# Side-chain replacements in a minibinder against a bacterial DUF2200 protein

The target is a bacterial DUF2200 domain-containing protein.

Target sequence: MNARLFAMRFADLYPAYVNKAEGKGRTRDEVDTIIAYATGVSSEDLHALVEDPESSTTVGEFFDQATLPANAHLITGSVCGVKVQEVDDPTMKKIRILDELIDELAKGKAMEKILR

Starting binder sequence: MKIFKVVLDDDTSREELYSVLKEYVKENGNLIGPALDEKRPGYFYFEVSEDVDDDDVSKSLRKYLIEKGVLSEDGNSLYEYYFDYDNFRKILR

Computed backbone of the complex, before any changes:
Amino acid sequence: MNARLFAMRFADLYPAYVNKAEGKGRTRDEVDTIIAYATGVSSEDLHALVEDPESSTTVGEFFDQATLPANAHLITGSVCGVKVQEVDDPTMKKIRILDELIDELAKGKAMEKILR
Amino acid sequence: MKIFKVVLDDDTSREELYSVLKEYVKENGNLIGPALDEKRPGYFYFEVSEDVDDDDVSKSLRKYLIEKGVLSEDGNSLYEYYFDYDNFRKILR
Repeated sequence: MNARLFAMRFADLYPAYVNKAEGKGRTRDEVDTIIAYATGVSSEDLHALVEDPESSTTVGEFFDQATLPANAHLITGSVCGVKVQEVDDPTMKKIRILDELIDELAKGKAMEKILR
Repeated sequence: MKIFKVVLDDDTSREELYSVLKEYVKENGNLIGPALDEKRPGYFYFEVSEDVDDDDVSKSLRKYLIEKGVLSEDGNSLYEYYFDYDNFRKILR
């Protein structure tokens, strides 16, 4: 059970996605596009959430409600020693899917290949 | 320097985690820490050199914690993320 991670404010995790991408010359706009693709949350709703210092939305809440893309079964790979396709917990799996896509962005993969 | 922050599940005591992580750092001289988050049990952070591959550190740490019995075999009780130093300071405040 990942209770500590799930209780974390999503707004506190989001900068890690942006930092990883920007450190490799990619953009926040590309990160936001990937998050929207992977979770079904519009870029407008995402920005309202992460830009509000009073936001209490947790990682668990954000990803529990996320709707994976139709081709999510095609998203495979390993991030930080974790094989995405082997994750059993449904909420944790959504988190690891996003981690994989952001890792692909940071490694220079073209957006049209990331957004399967 | 970048900050390697980890979040571990609540199943293992803070004291046991700290001890295991200290031994890991002794065996892996590229890291400085662990430092404790006084308000959030199971949150630890390390400083790591910019030239160290994050994926290599994450794989190594995960393997070590599984071998010590403080992390489940699938490794999903551990979540790692990385910040540059300036972003880390913003998050702590």

All structures and binding outcomes described here are computational predictions, and none has been measured.

## The central sheet and its loops

In the first trial, the Tyr43Val variant of the binder is predicted to lose affinity. Tyr43, on the second strand, lies against target Arg4 and hydrogen-bonds to its backbone. With valine, the complex can no longer be modelled reliably, possibly because the short, branched side chain cannot span the same distance. The starting sequence remains the working design.

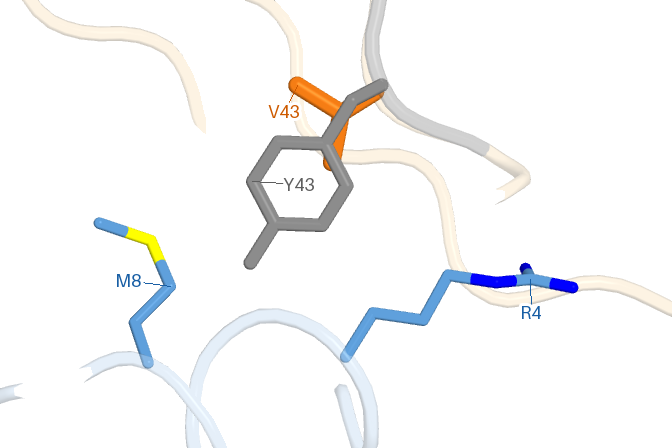
Tyr43Val beside target Arg4 and Met8, with the old side chain in gray, the new one in orange and target residues in blue. The close-ups each come from a single predicted structure, whose polar contacts are dashed; some don't hold up in repeat predictions, and the text doesn't count them.

What Tyr81Glu produces is much weaker predicted binding. Binder Tyr81, on the third strand, rests on a nonpolar patch formed by target Met8, Leu13 and Ala16. The variant has no dependable binding geometry, probably because glutamate removes the aromatic surface and brings a charge to a patch that cannot compensate for it. Tyr81 stays.

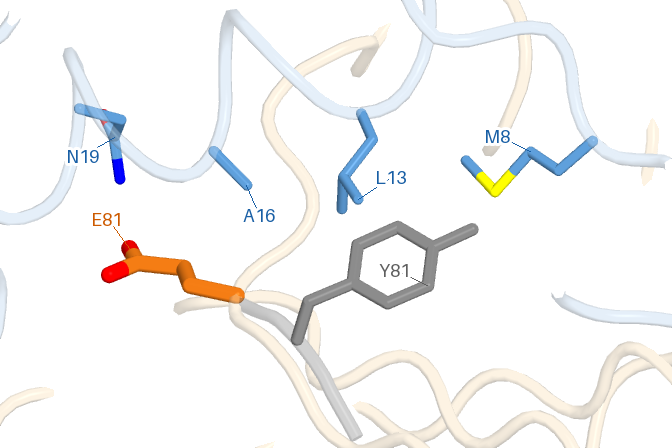
Tyr81Glu laid onto the earlier design's pose, near target Met8, Leu13, Ala16 and Asn19.

In the calculations, Asn76Ala appears to compromise binding severely. Binder Asn76, in the loop before the third strand, uses its backbone to hydrogen-bond to target Asn2. Alanine could make that bond too, yet the variant's placement becomes uncertain. The asparagine side chain may help shape the loop, although the contacts do not establish this. It is retained.

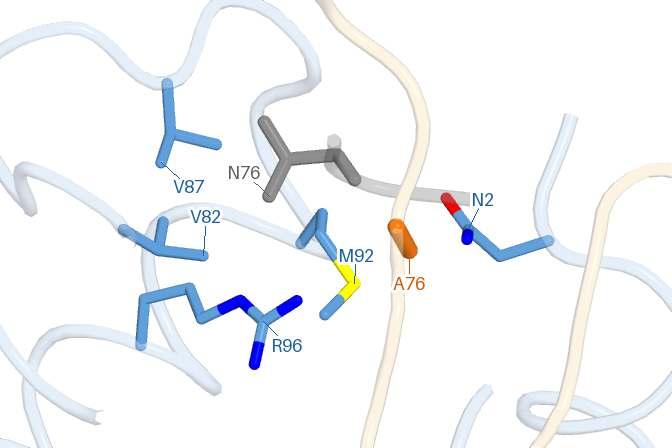
Asn76Ala laid onto the earlier design's pose, near target Asn2, Val82, Val87, Met92 and Arg96.

Consider Gly42Gln. Relative to the working design, predicted affinity is lowered. Binder Gly42 only grazes target Arg4, but it occupies a loop between Pro41 and Tyr43, which both hydrogen-bond to that residue. No trustworthy complex emerges with glutamine, perhaps because the turn needs backbone angles that glycine adopts more easily. The replacement is dropped.

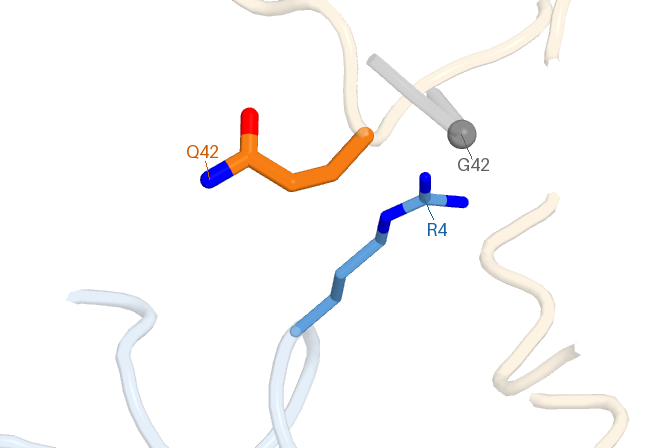
Gly42Gln laid onto the earlier design's pose, beside target Arg4.

The Leu8Gln variant is expected to keep its affinity. Binder position 8, on the first strand, hydrogen-bonds to target Arg4 through its backbone with either residue, which plausibly explains the tolerance. Nearby, binder Val7 loses contact with target Leu5 while binder Asp9 gains a bond to the Arg4 backbone. With no net advantage, leucine stays.

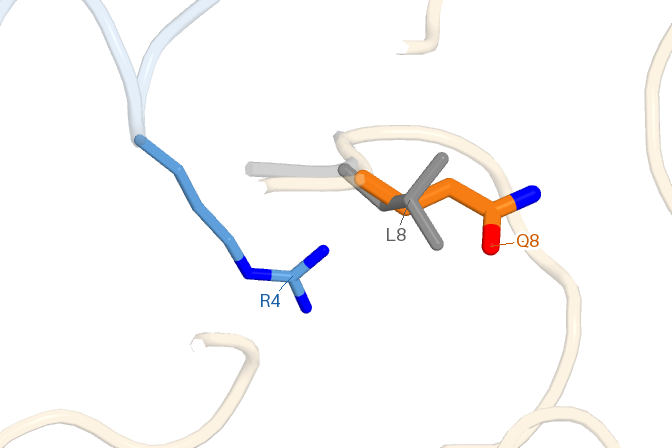
Leu8Gln beside target Arg4.

## The third helix and the first strand

What Asn87Lys produces is essentially unaltered predicted binding. Asn87, on the binder's third helix, scarcely reaches target Asn19. The longer lysine lies against Asn19 and forms a salt bridge with target Glu22. Exposed ion pairs often yield little once the loss of hydration and side-chain freedom is paid for, which may apply here. Lysine is not adopted.

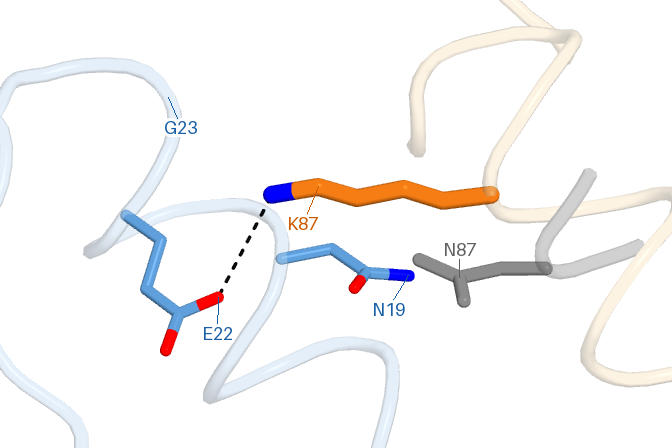
Asn87Lys near target Asn19, Glu22 and Gly23.

According to the modelling, Val7Trp sharply compromises binding. Binder Val7, on the first strand, fits against target Arg4 and Leu5, and with tryptophan no convincing arrangement of the two chains is found. The bulky indole probably crowds a region where neighbouring residues need a close approach to form backbone hydrogen bonds. Valine is kept.

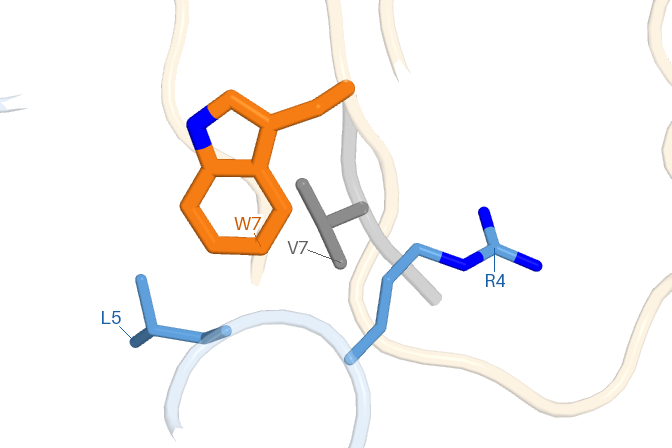
Val7Trp beside target Arg4 and Leu5.

Next is Asn87Gln, for which computed affinity is raised. One extra methylene lets the binder's amide hydrogen-bond to target Asn19. Elsewhere, the backbone of binder Asp10 gains a bond to target Arg4, binder Tyr43 meets target Met8, and binder Asp9 loses its bond to target Asn2. A neutral amide of this length may suit the site better than asparagine or lysine, although the wider adjustments could also contribute. Asn87Gln enters the working design.

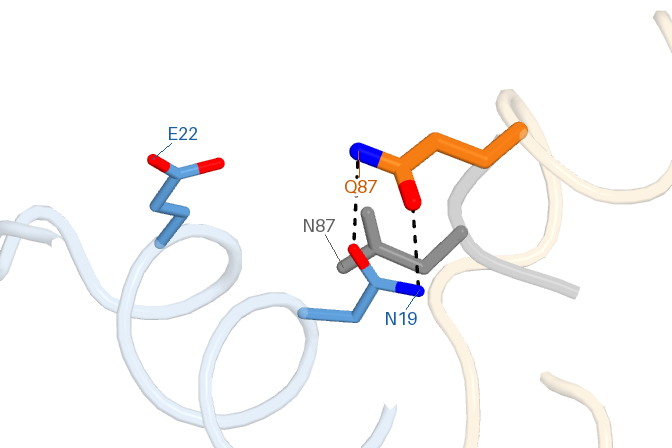
Asn87Gln near target Asn19 and Glu22, with the old binder laid onto the new pose.

## The third strand and the flanking loops

The Asp74Asn variant loses affinity in the prediction. Neither residue at this binder loop position makes a persistent contact with the target, so direct interactions do not explain the result. An indirect effect on loop shape or charge balance is possible, and the new contacts of binder Asp10 with target Arg4 and binder Tyr43 with target Met8 both disappear. Asp74 is retained.

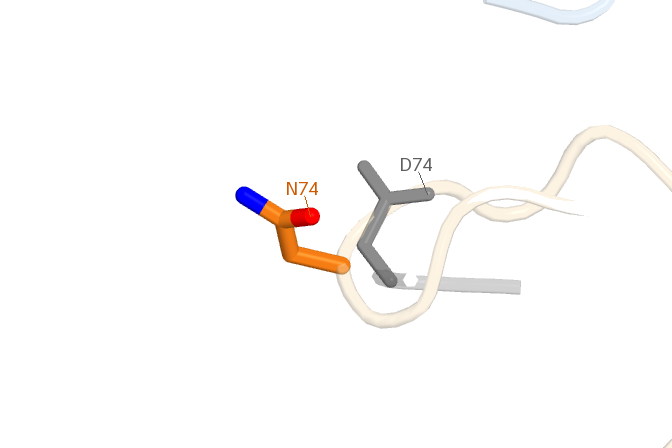
Asp74Asn, with no target residue close enough to be drawn.

Tyr82Leu leaves modelled binding about the same. On the binder's third strand, Tyr82 only brushes target Ala16 and Lys20, and leucine is similarly marginal against Ala16 and Asn19. The hydrogen bond from binder Gln87 to Asn19 is lost without evident cost, which cautions against crediting the earlier gain to that bond alone. The working design is unchanged.

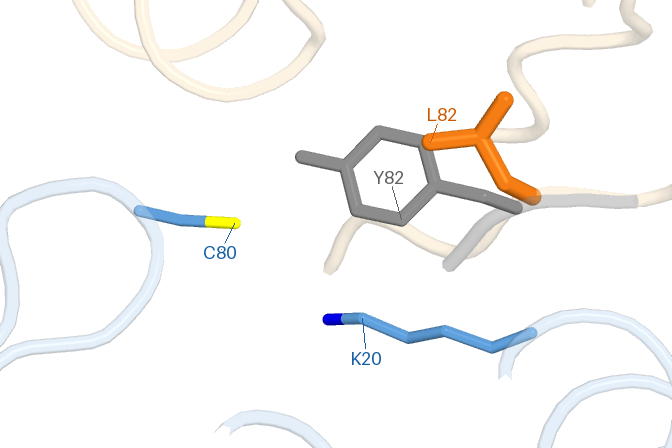
Tyr82Leu with target Lys20 and Cys80.

Pro41Trp appears, by computation, to compromise binding. This binder loop position keeps its backbone hydrogen bond to target Arg4, and the indole adds packing against the same residue. However, binder Asp10 loses its bond to Arg4 and binder Tyr43 leaves target Met8. The added bulk, or the loss of proline's rigidity, may disturb more than the new contact repays. Proline stays.

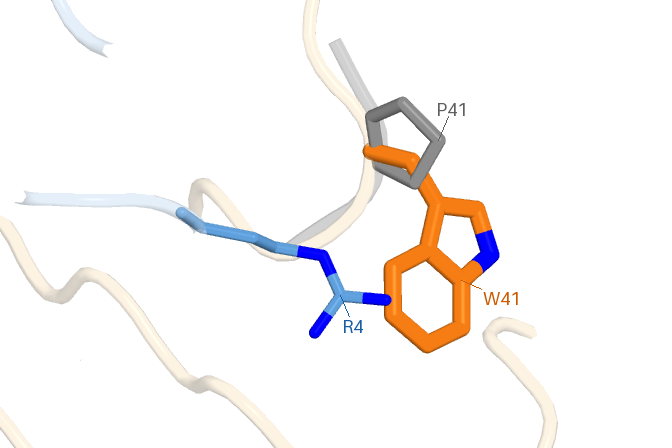
Pro41Trp beside target Arg4.

Consider Phe83Leu. Relative to the working design, predicted affinity is greatly raised. Phe83, on the binder's third strand, covers target Pro15 and Ala16, whereas leucine packs against Ala16 alone. Further away, binder Arg62 gains packing on target Cys80 and the backbone of binder Asn76 bonds to target Arg96, while binder Asp9 gives up a salt bridge with target Arg4. The smaller side chain may let the whole sheet settle more favorably against the target helices. Phe83Leu is carried forward alongside Asn87Gln.

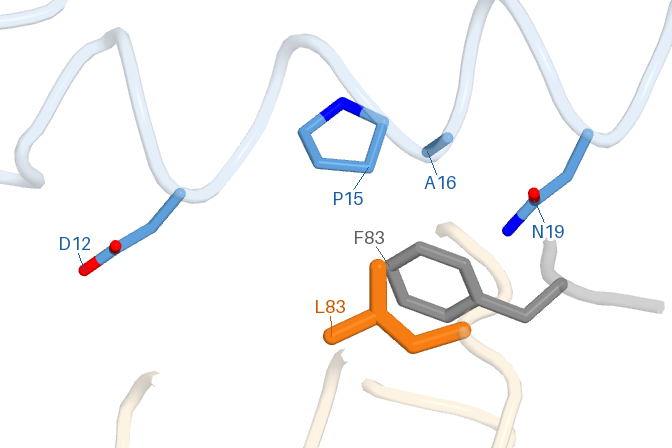
Phe83Leu near target Asp12, Pro15, Ala16 and Asn19.

The Tyr81Val variant is predicted to lose much of its affinity. Valine still touches target Ala16 but no longer reaches Met8 or Leu13. Binder Tyr79 also loses target Leu13, and the recently gained contacts of binder Arg62 and Asn76 vanish. Together with the glutamate result, this suggests that the patch needs a large ring and that a small nonpolar group is insufficient. Tyr81 is kept.

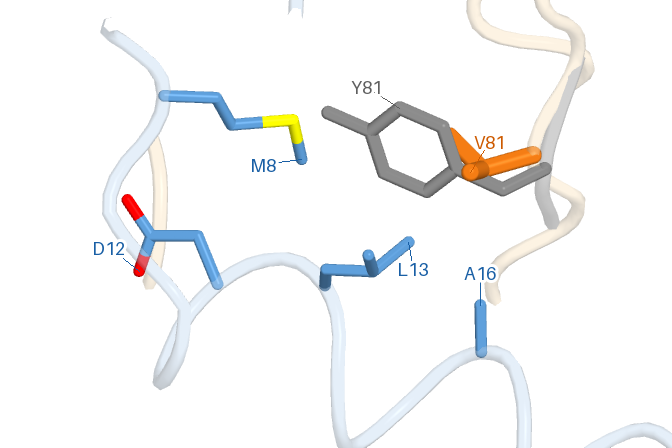
Tyr81Val near target Met8, Asp12, Leu13 and Ala16.

## Contacts with the target's N-terminal segment and hydrophobic face

What Asp10Glu produces is unaltered binding in the model. This binder loop residue hydrogen-bonds to target Arg4 through its backbone in both forms, so side-chain length seems to matter little. Neighbouring Asp9 regains its salt bridge with Arg4 without a detectable benefit. Aspartate remains in the working design.

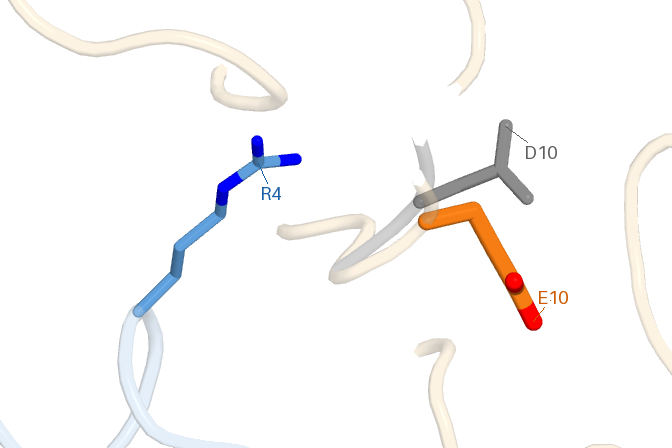
Asp10Glu beside target Arg4.

In the calculations, Tyr43Phe appears to be neutral. Removing the hydroxyl eliminates the binder's hydrogen bond from this position to the backbone of target Arg4, but the ring still lies against Arg4 and now also touches Met8. Set beside the earlier valine result, this implies that the ring matters more than the hydroxyl. Tyrosine is left in place.

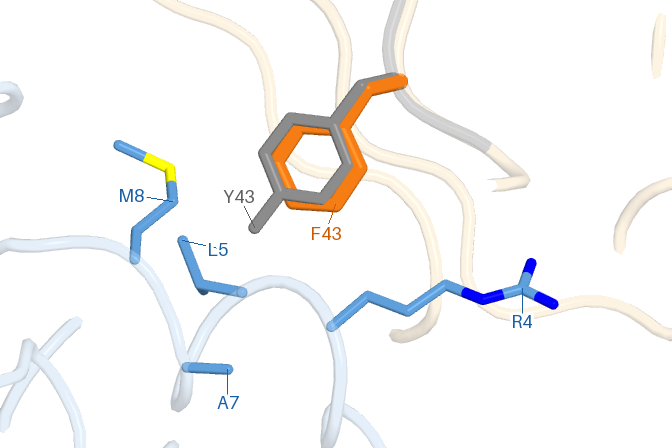
Tyr43Phe near target Arg4, Leu5, Ala7 and Met8.

With Tyr79Phe, predicted affinity is greatly lowered relative to the working design. Binder Tyr79, on the third strand, nestles among target Leu5, Leu13, Met92 and Ile95 and hydrogen-bonds to Asp99. Phenylalanine lacks only the hydroxyl, yet the variant cannot be placed with confidence. The bond probably fixes the ring's position and satisfies a carboxylate in partly nonpolar surroundings. The replacement is rejected.

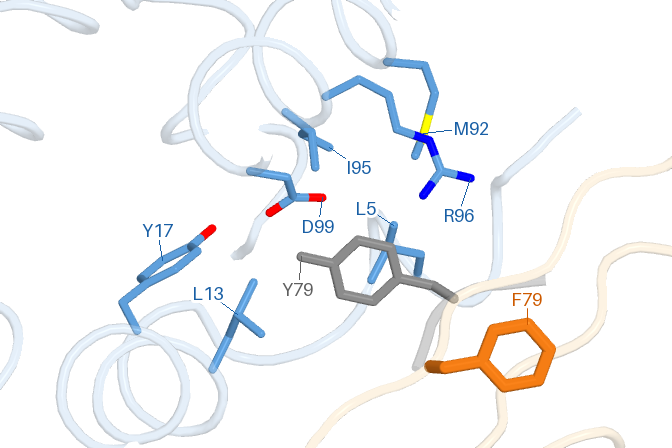
Tyr79Phe laid onto the earlier design's pose, near target Leu5, Leu13, Tyr17, Met92, Ile95, Arg96 and Asp99.

## The resulting interface

The best design overall is Phe83Leu + Asn87Gln. It is predicted to bind far more strongly than the starting binder, and its interface is modelled with confidence.

Final binder sequence: MKIFKVVLDDDTSREELYSVLKEYVKENGNLIGPALDEKRPGYFYFEVSEDVDDDDVSKSLRKYLIEKGVLSEDGNSLYEYYLDYDQFRKILR

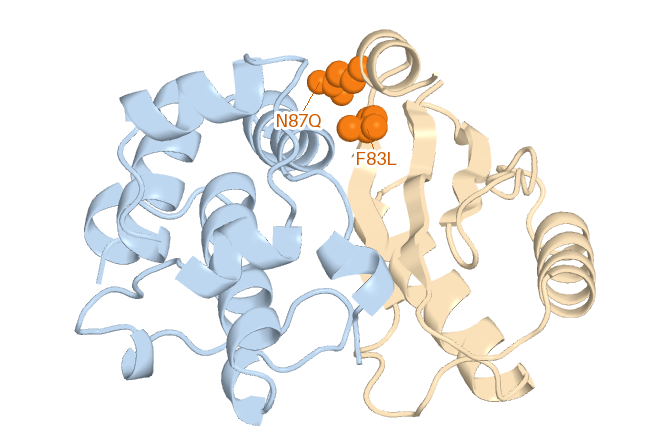
The final complex, with the target in pale blue, the binder in pale orange and the side chains that differ from the start as orange spheres.

The predictions favor a binder anchored by tyrosines on its third strand. Tyr79 appears to need its hydroxyl for target Asp99, and Tyr81 a large ring to cover target Met8, Leu13 and Ala16. Further along that target helix, leucine is preferred to phenylalanine at binder position 83, opposite Ala16, and glutamine to asparagine or lysine at position 87, opposite Asn19.

Around target Arg4, the predictions favor close backbone hydrogen bonding, supported by a compact Val7, the Pro41 and Gly42 turn, and either tyrosine or phenylalanine at binder position 43. Binder Asp74 and Asn76 are best preserved, although their side-chain roles are unclear, while positions 8, 10 and 82 tolerate the replacements tried. The changes to avoid are tryptophan at positions 7 or 41, a small or charged residue at position 81, and loss of the hydroxyl at position 79. Added salt bridges at the periphery bring no predicted advantage in these trials.